The starting design was a 126-residue nanobody (VHH) modelled against Psb28, a photosystem II reaction center protein from cyanobacteria.

Target sequence: MTARIQLAIGIDEEASDVKITRSKDGDTSVAVFFFESPNCMTGPNAATNEILGMYMIDEEGEIITRNVNAKFINGKSAGIEAIHKINGQYEWERFLRFMNRYAEANGMSLNKA

Starting nanobody: DVQLVESGGGLVQAGGSLRLSCAASGFTFDDEFMYWGRQAPGKGREWVSGIFWDASLAAYASSVKGRFTISRDNAKNTLYLQMNNLKPEDTALYYCVKDRAFIIFGKNGWSDNAYWGQGTQVTVSS

The predicted pose of the binder on its target:
């Protein structure tokens, strides 16, 4: 099963970047995904697609965040930002498994060291 | 003061290997994401590889995947890059970088808070 991210149902997206920050005590992490020109906004039927969240989908199921915001520069759309908060070790390990699968699909490798 | 001191660069023939080191001081090394970046003549800075604070995960640019291995020794405050099967296009000034953030797939590659060393030159002859 190929790991994928969707903002609109059925439309796969490629994140432009993912920024992960770790709290100082290590209890929480925040992953911020940025989509500069998301497929759901630039393809056919762009006007009819509804963005309700970000769905991180792999063989284990879905990880969902509803914290999704349009970004604007000088009144023009600059992309979509999705924020996923990760609390505790269990959520962190699940997120890393997804990210590893997703990175592999996009030509990057996340390896255990 | 924060210091990142890279070493291990040099001249090598294509197909050869080099191991870069970065000695870190002036901060808590095992709190930081660490990276290698590089800059070829006349080009912008390129993200090469990054590694989590505890070495639990590493990431590589597609151009170096399978040839380079990033590692860290938190007891010695040292970051490493093992470079195998070197190619002329790997010729660049290689930088050690620290950051409180880990950026994957980024077009800019780095956060605003990244701190860069002075670099070590790697030259790969054909």
């Amino acid at each position: 099963m190929t790991a994928r991210i969707q903002l609109a149902i059925g439309i796969d997206e490629e994140a432009s970047d993912v920024k992960i920050t770790r709290s100082k005590d290590g209890d929480t992490s925040v992953a911020v995904f940025f989509f500069e020109s998301p497929n759901c906004m630039t393809g056919p039927n762009a006007a009819t697609n509804e963005i309700l969240g970000m769905y991180m989908i792999d063989e284990e199921g879905e990880i969902i965040t509803r914290n999704v915001n349009a970004k604007f520069i000088n009144g023009k759309s600059a992309g979509i930002e999705a924020i996923h908060k990760i609390n505790g070790q269990y959520e962190w390990e699940r997120f890393l498994r997804f990210m590893n699968r997703y990175a592999e699909a996009n030509g990057m490798s996340l390896n255990k060291a | 003061d924060v210091q990142l001191v890279e070493s291990g660069g040099g001249l090598v023939q294509a197909g050869g290997s080099l191991r870069l080191s970065c000695a870190a001081s002036g901060f808590t090394f095992d709190d930081e994401f660490m990276y290698w970046g590089r800059q070829a003549p006349g080009k912008g800075r390129e993200w090469v590889s990054g590694i989590f604070w505890d070495a639990s995960l590493a990431a590589y640019a597609s151009s170096v995947k399978g040839r380079f291995t990033i590692s860290r020794d938190n007891a010695k405050n040292t970051l490493y890059l093992q470079m195998n099967n070197l190619k002329p296009e790997d010729t660049a000034l290689y930088y050690c970088v620290k950051d409180r953030a880990f950026i994957i797939f980024g077009k800019n590659g780095w956060s605003d808070n990244a701190y860069w060393g002075q670099g070590t030159q790697v030259t790969v002859s054909s």

Residues were numbered sequentially along each chain, rather than by an antibody scheme. The nanobody lay along two target strands. In CDR3, Phe102 and Ile104 formed backbone hydrogen bonds with target Ile20 and Val18, while in CDR2, Ala55 and Ala58 did so with target Ala113 and Asn111. Binder Phe52, Leu57 and Phe105 reached the adjoining helices. All structures and effects described here were computed from predictions of the binding interface, not measured.

F105L altered a CDR3 phenylalanine that rested against target Val18, Tyr102, Ala103, Asn106 and Met108. The mutation was predicted to be neutral and was not kept. Leucine retained all but the Met108 contact and added a backbone hydrogen bond with target Val18, while binder Ile104 reached target Met99. A smaller hydrophobic residue apparently served about as well.

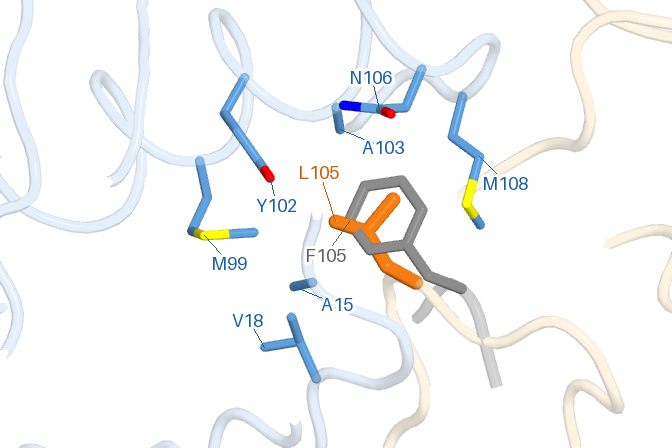
F105L, with the old side chain in gray, the new one in orange and target residues, including Val18, Tyr102 and Asn106, in blue. The close-ups each come from a single predicted structure, whose polar contacts are dashed; the text counts only contacts that most of the models share.

In K107R, arginine replaced a CDR3 lysine that only grazed target Ser16 and Glu36. The mutant was level with the starting design in silico. Arginine found no stable partner, and binder Trp47 lost contact with target Met108, suggesting that the choice of basic residue mattered little.

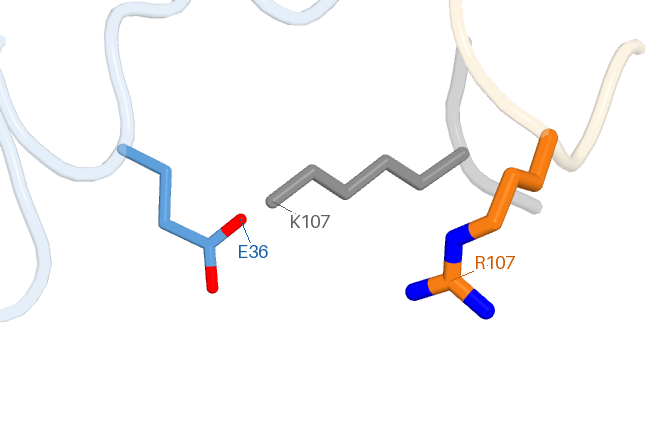
K107R, shown with target Glu36.

N113S shortened a CDR3 residue that had no consistent contact with the target. The computed outcome was essentially unchanged. Serine also stayed clear of the target, which probably explained the indifference.

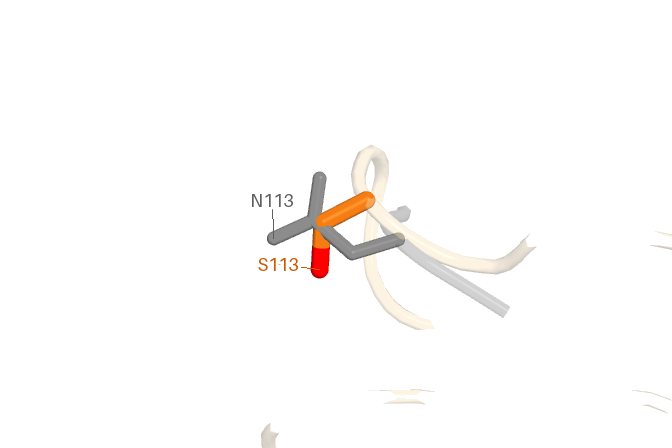
N113S, with no target residue near enough to draw.

Trp53 in CDR2 lay against target Arg22, and W53S removed its ring system. This was predicted to be neutral. Serine made no lasting contact, although binder Tyr60 now met target Ser109. The original packing may have been worth little, or the new contact may have offset its loss.

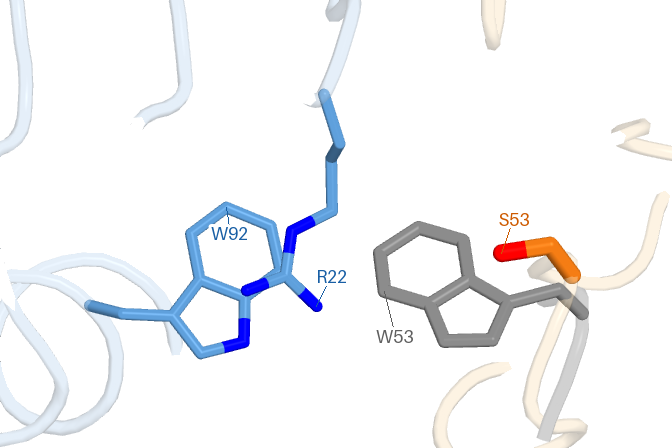
W53S, shown with target Arg22 and Trp92.

W53E exchanged the same tryptophan beside target Arg22 for an acidic residue. The mutant neither outperformed nor underperformed the starting design in silico. Despite their opposite charges, the glutamate only brushed the arginine, with no salt bridge evident.

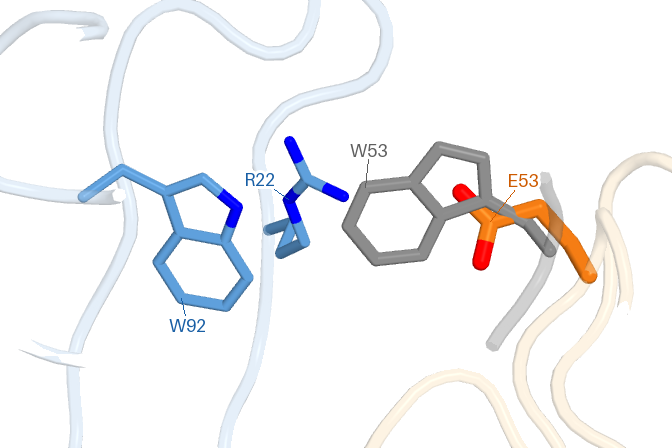
W53E, shown with target Arg22 and Trp92.

W53Q placed an uncharged amide where the tryptophan had met target Arg22. The predicted effect was again neutral. Glutamine made only glancing contact with that arginine, and binder Phe52 settled against it. Together, the substitutions suggested that the starting pose did not depend on this side chain.

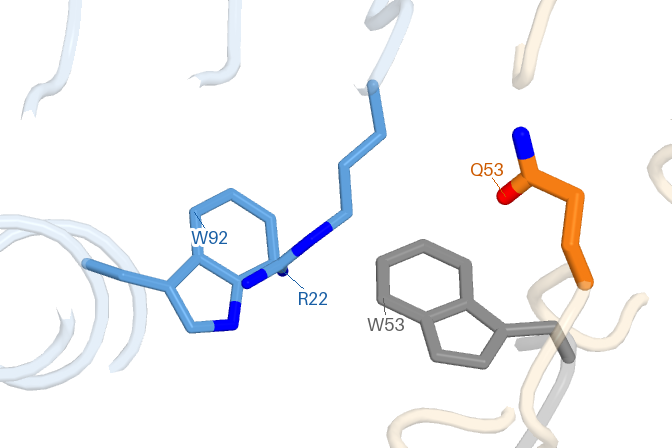
W53Q, shown with target Arg22 and Trp92.

I103L moved the branch point of a CDR3 side chain that leaned on target Lys19. It was computed to make little difference, so the starting design remained the running best. Leucine kept the contact, and binder Asn108 gained a hydrogen bond to target Asp17. Either isomer seemed able to cover the lysine's aliphatic stem.

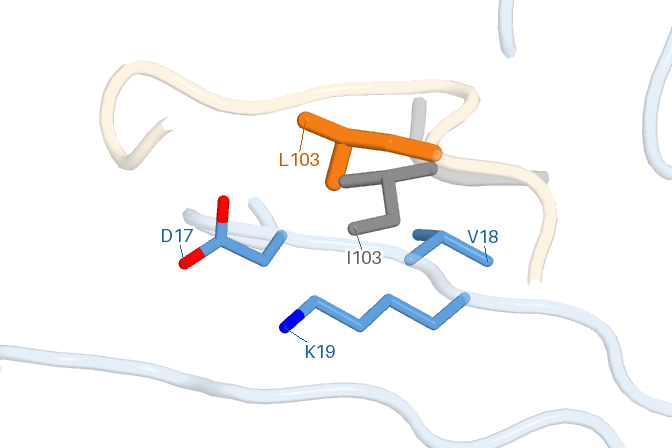
I103L, shown with target Asp17, Val18 and Lys19.

G106F added an aromatic ring to CDR3 where glycine had only skimmed target Ser16 and Asp17. The mutant outperformed the starting design by a wide margin in silico and became the running best. The phenylalanine formed a backbone hydrogen bond with target Ser16 and packed against target Ala15, Ser16, Asp17, Val18, Tyr102, Asn106 and Met108. Binder Phe105 gave up target Val18, Tyr102 and Ala103, so its neighbor had largely taken its place. Farther away, binder Asp30 and Trp53 engaged target Lys24, and binder Phe52 met target Arg22. The gain probably came from filling the hydrophobic patch between strand and helix while also extending the backbone pairing.

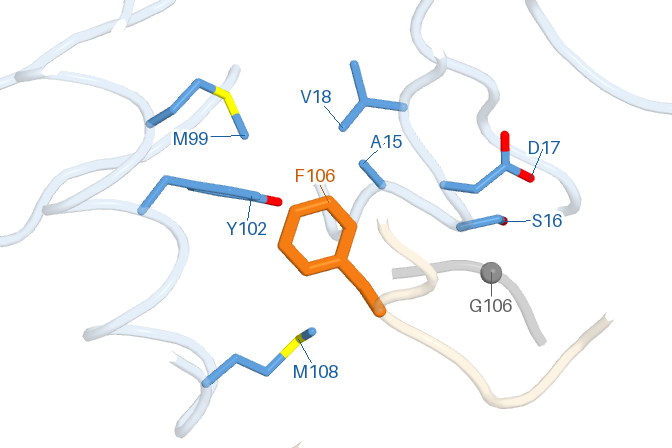
G106F, with the old binder laid onto the new pose, among target residues including Ser16, Val18, Tyr102 and Met108.

On this background, F52G removed the CDR2 ring that rested on target Arg22. The mutation was predicted to be strongly deleterious and was discarded. Glycine held no contact, and binder Asp30 and Trp53 both lost target Lys24. The ring therefore seemed to support this whole end of the interface, though added backbone flexibility may also have contributed.

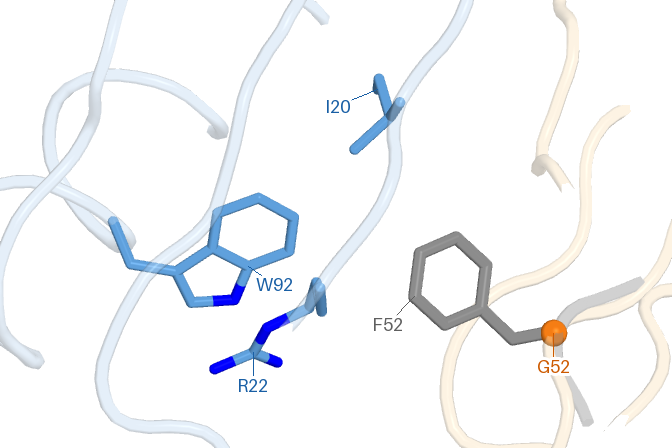
F52G, shown with target Ile20, Arg22 and Trp92.

I104R replaced a CDR3 isoleucine that paired with the backbone of target Val18 and nestled among target Val18, Met108 and Leu110. It was computed to be highly unfavorable and was not carried forward. No reliable pose emerged, so the arginine's contacts could not be assigned. A long, charged side chain was presumably a poor match for these nonpolar surroundings.

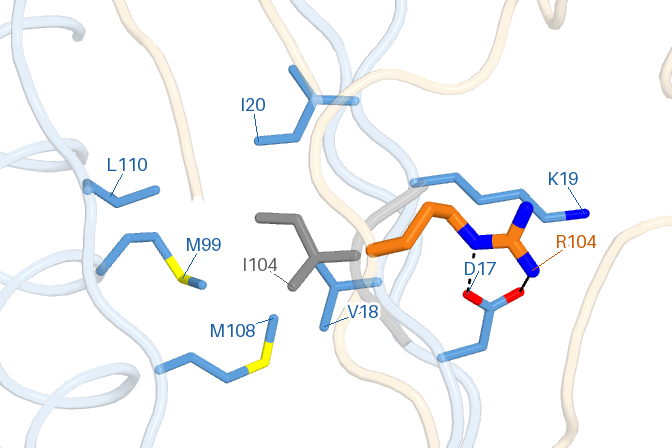
I104R, shown with target residues including Val18, Met108 and Leu110.

F33Y added a hydroxyl to a CDR1 ring that lightly touched target Ile20. The mutation was predicted to be beneficial and joined G106F in the running best. Tyrosine formed a hydrogen bond to the backbone of target Arg22. This bond, which a phenylalanine side chain cannot make, was the likely source of the gain.

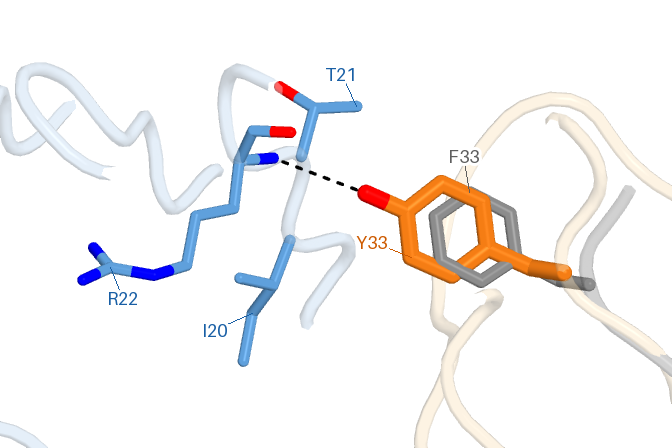
F33Y, shown with target Ile20, Thr21 and Arg22.

A58M lengthened a CDR2 residue whose backbone paired with that of target Asn111. The mutant matched the running best in silico and was set aside. Methionine preserved the pairing and also lay against the asparagine, suggesting that the main chain supplied most of what this position offered.

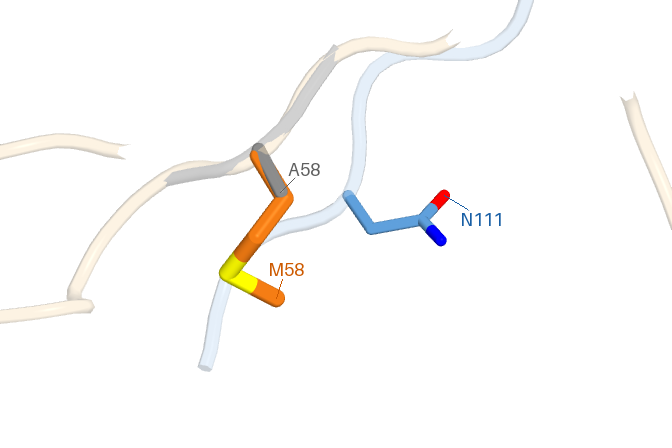
A58M, shown with target Asn111.

W110E put glutamate in place of a CDR3 tryptophan that had no persistent target contact. It was computed to be favorable and was added to the running best. Glutamate made no such contact either, although binder Tyr33 now packed against target Thr21. An indirect effect on loop conformation was possible, but the contacts did not clearly explain the result.

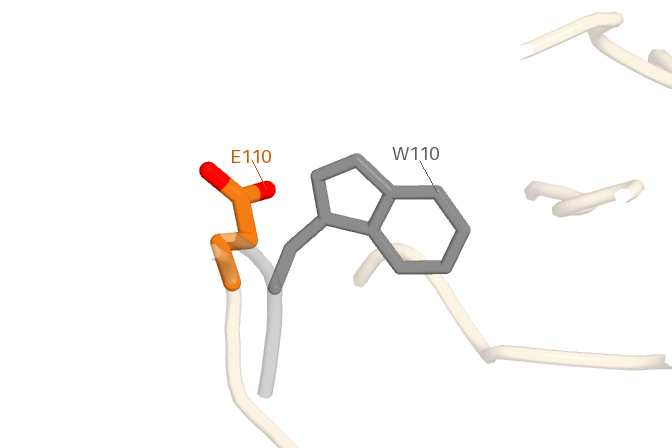
W110E, with no target residue near enough to draw.

Leu57 in CDR2 sat against target Leu96, Leu110 and Lys112, and L57E made it acidic. The mutant greatly underperformed the running best in silico and was dropped. Glutamate held none of those contacts, even with the lysine. Binder Tyr33 also lost target Thr21, and binder Trp53 lost a hydrogen bond to the backbone of target Arg22. The target's leucines probably needed a nonpolar partner.

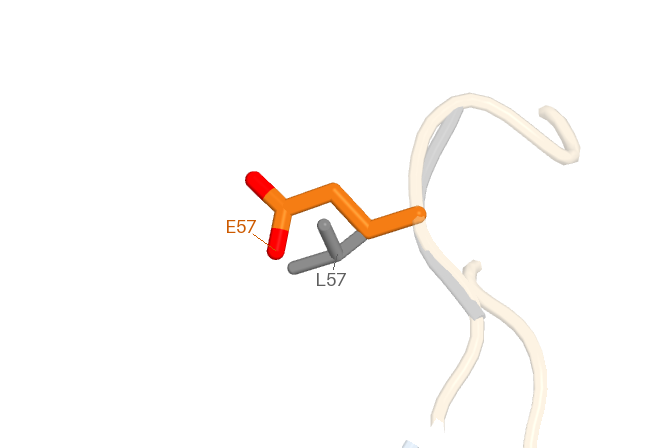
L57E, with the old binder laid onto the new pose and no target residue near enough to draw.

I104V trimmed the CDR3 isoleucine, which in the running best both packed against target Val18 and paired with its backbone. The prediction was neutral, and isoleucine was retained. Valine kept both interactions, while binder Leu57 traded target Lys112 for Asn111 and binder Ala59 reached target Leu110. Set beside I104R, this suggested that nonpolar character mattered more than exact size.

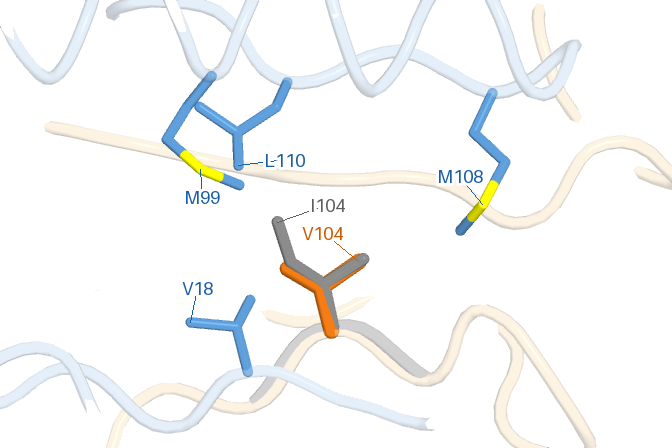
I104V, shown with target Val18, Met99, Met108 and Leu110.

F52R substituted arginine for the CDR2 phenylalanine, which by now contacted target Ile20, Arg22 and Trp92. The computed effect was strongly unfavorable, and the running best stood. The new arginine lay close to the like charge of target Arg22, whose backbone lost its hydrogen bonds with binder Tyr33 and Trp53. Tyr33 also left target Thr21, and new packing by binder Trp53 and Ile104 did not compensate. Repulsion probably contributed, although F52G implied that losing the ring was costly in itself.

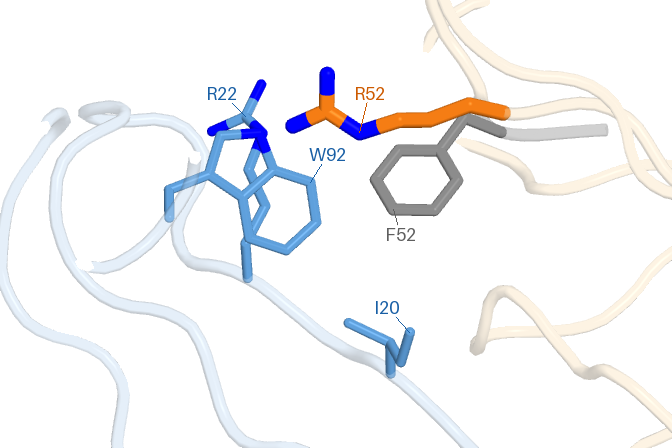
F52R, shown with target Ile20, Arg22 and Trp92.

D30Q removed the charge from a CDR1 residue whose backbone was hydrogen-bonded to target Lys24. It was predicted to be neutral and was not adopted. Glutamine had no stable contact with the target, so this peripheral bond appeared dispensable.

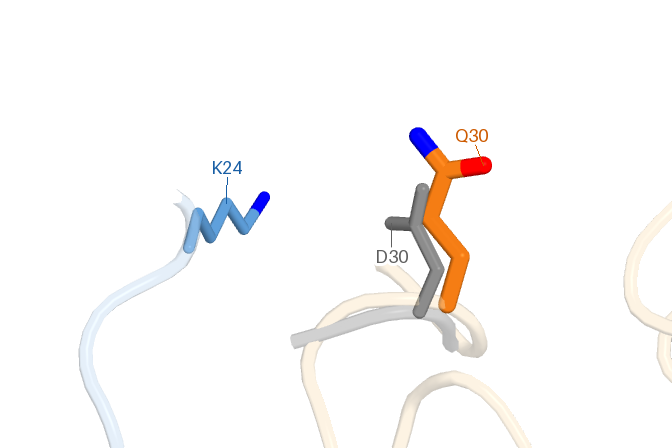
D30Q, shown with target Lys24.

The best design overall combined G106F, F33Y and W110E. It far outperformed the starting design in silico, and its interface was predicted with confidence.

Final nanobody: DVQLVESGGGLVQAGGSLRLSCAASGFTFDDEYMYWGRQAPGKGREWVSGIFWDASLAAYASSVKGRFTISRDNAKNTLYLQMNNLKPEDTALYYCVKDRAFIIFFKNGESDNAYWGQGTQVTVSS

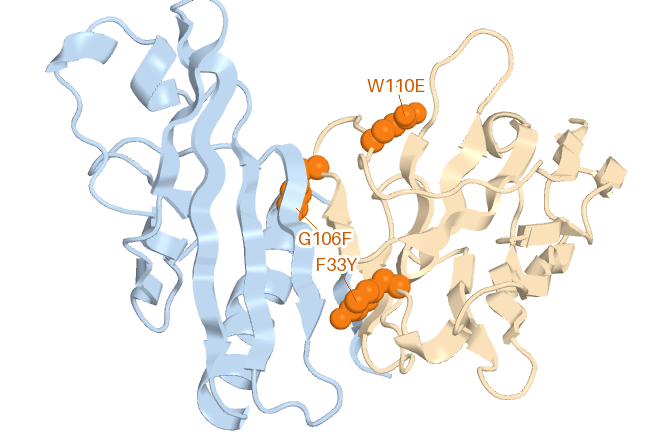
The final complex, with the target in pale blue, the binder in pale orange and the side chains changed by F33Y, G106F and W110E as orange spheres.

Overall, the predictions favored a binder that paired its backbone with both target strands and covered the adjacent hydrophobic surface. Binder Phe102, Ile104, Phe106 and Lys107 paired along target Ser16 to Ile20, while binder Ser56, Ala58 and Tyr60 followed target Ser109 to Ala113. The preferred binder side chains were phenylalanine at 106 against target Val18, Tyr102 and Met108, isoleucine or valine at 104, leucine at 57, phenylalanine at 52, and tyrosine at 33 to reach the backbone of target Arg22. Glutamate was preferred to tryptophan at binder position 110 for unclear reasons. Binder positions 30, 53, 58, 103, 105, 107 and 113 tolerated the mutations tried without benefit, though most were tested only before G106F rearranged the contacts. The predictions argued against removing the ring at binder position 52 or placing charge at 52, 57 or 104, even where an oppositely charged target residue lay nearby.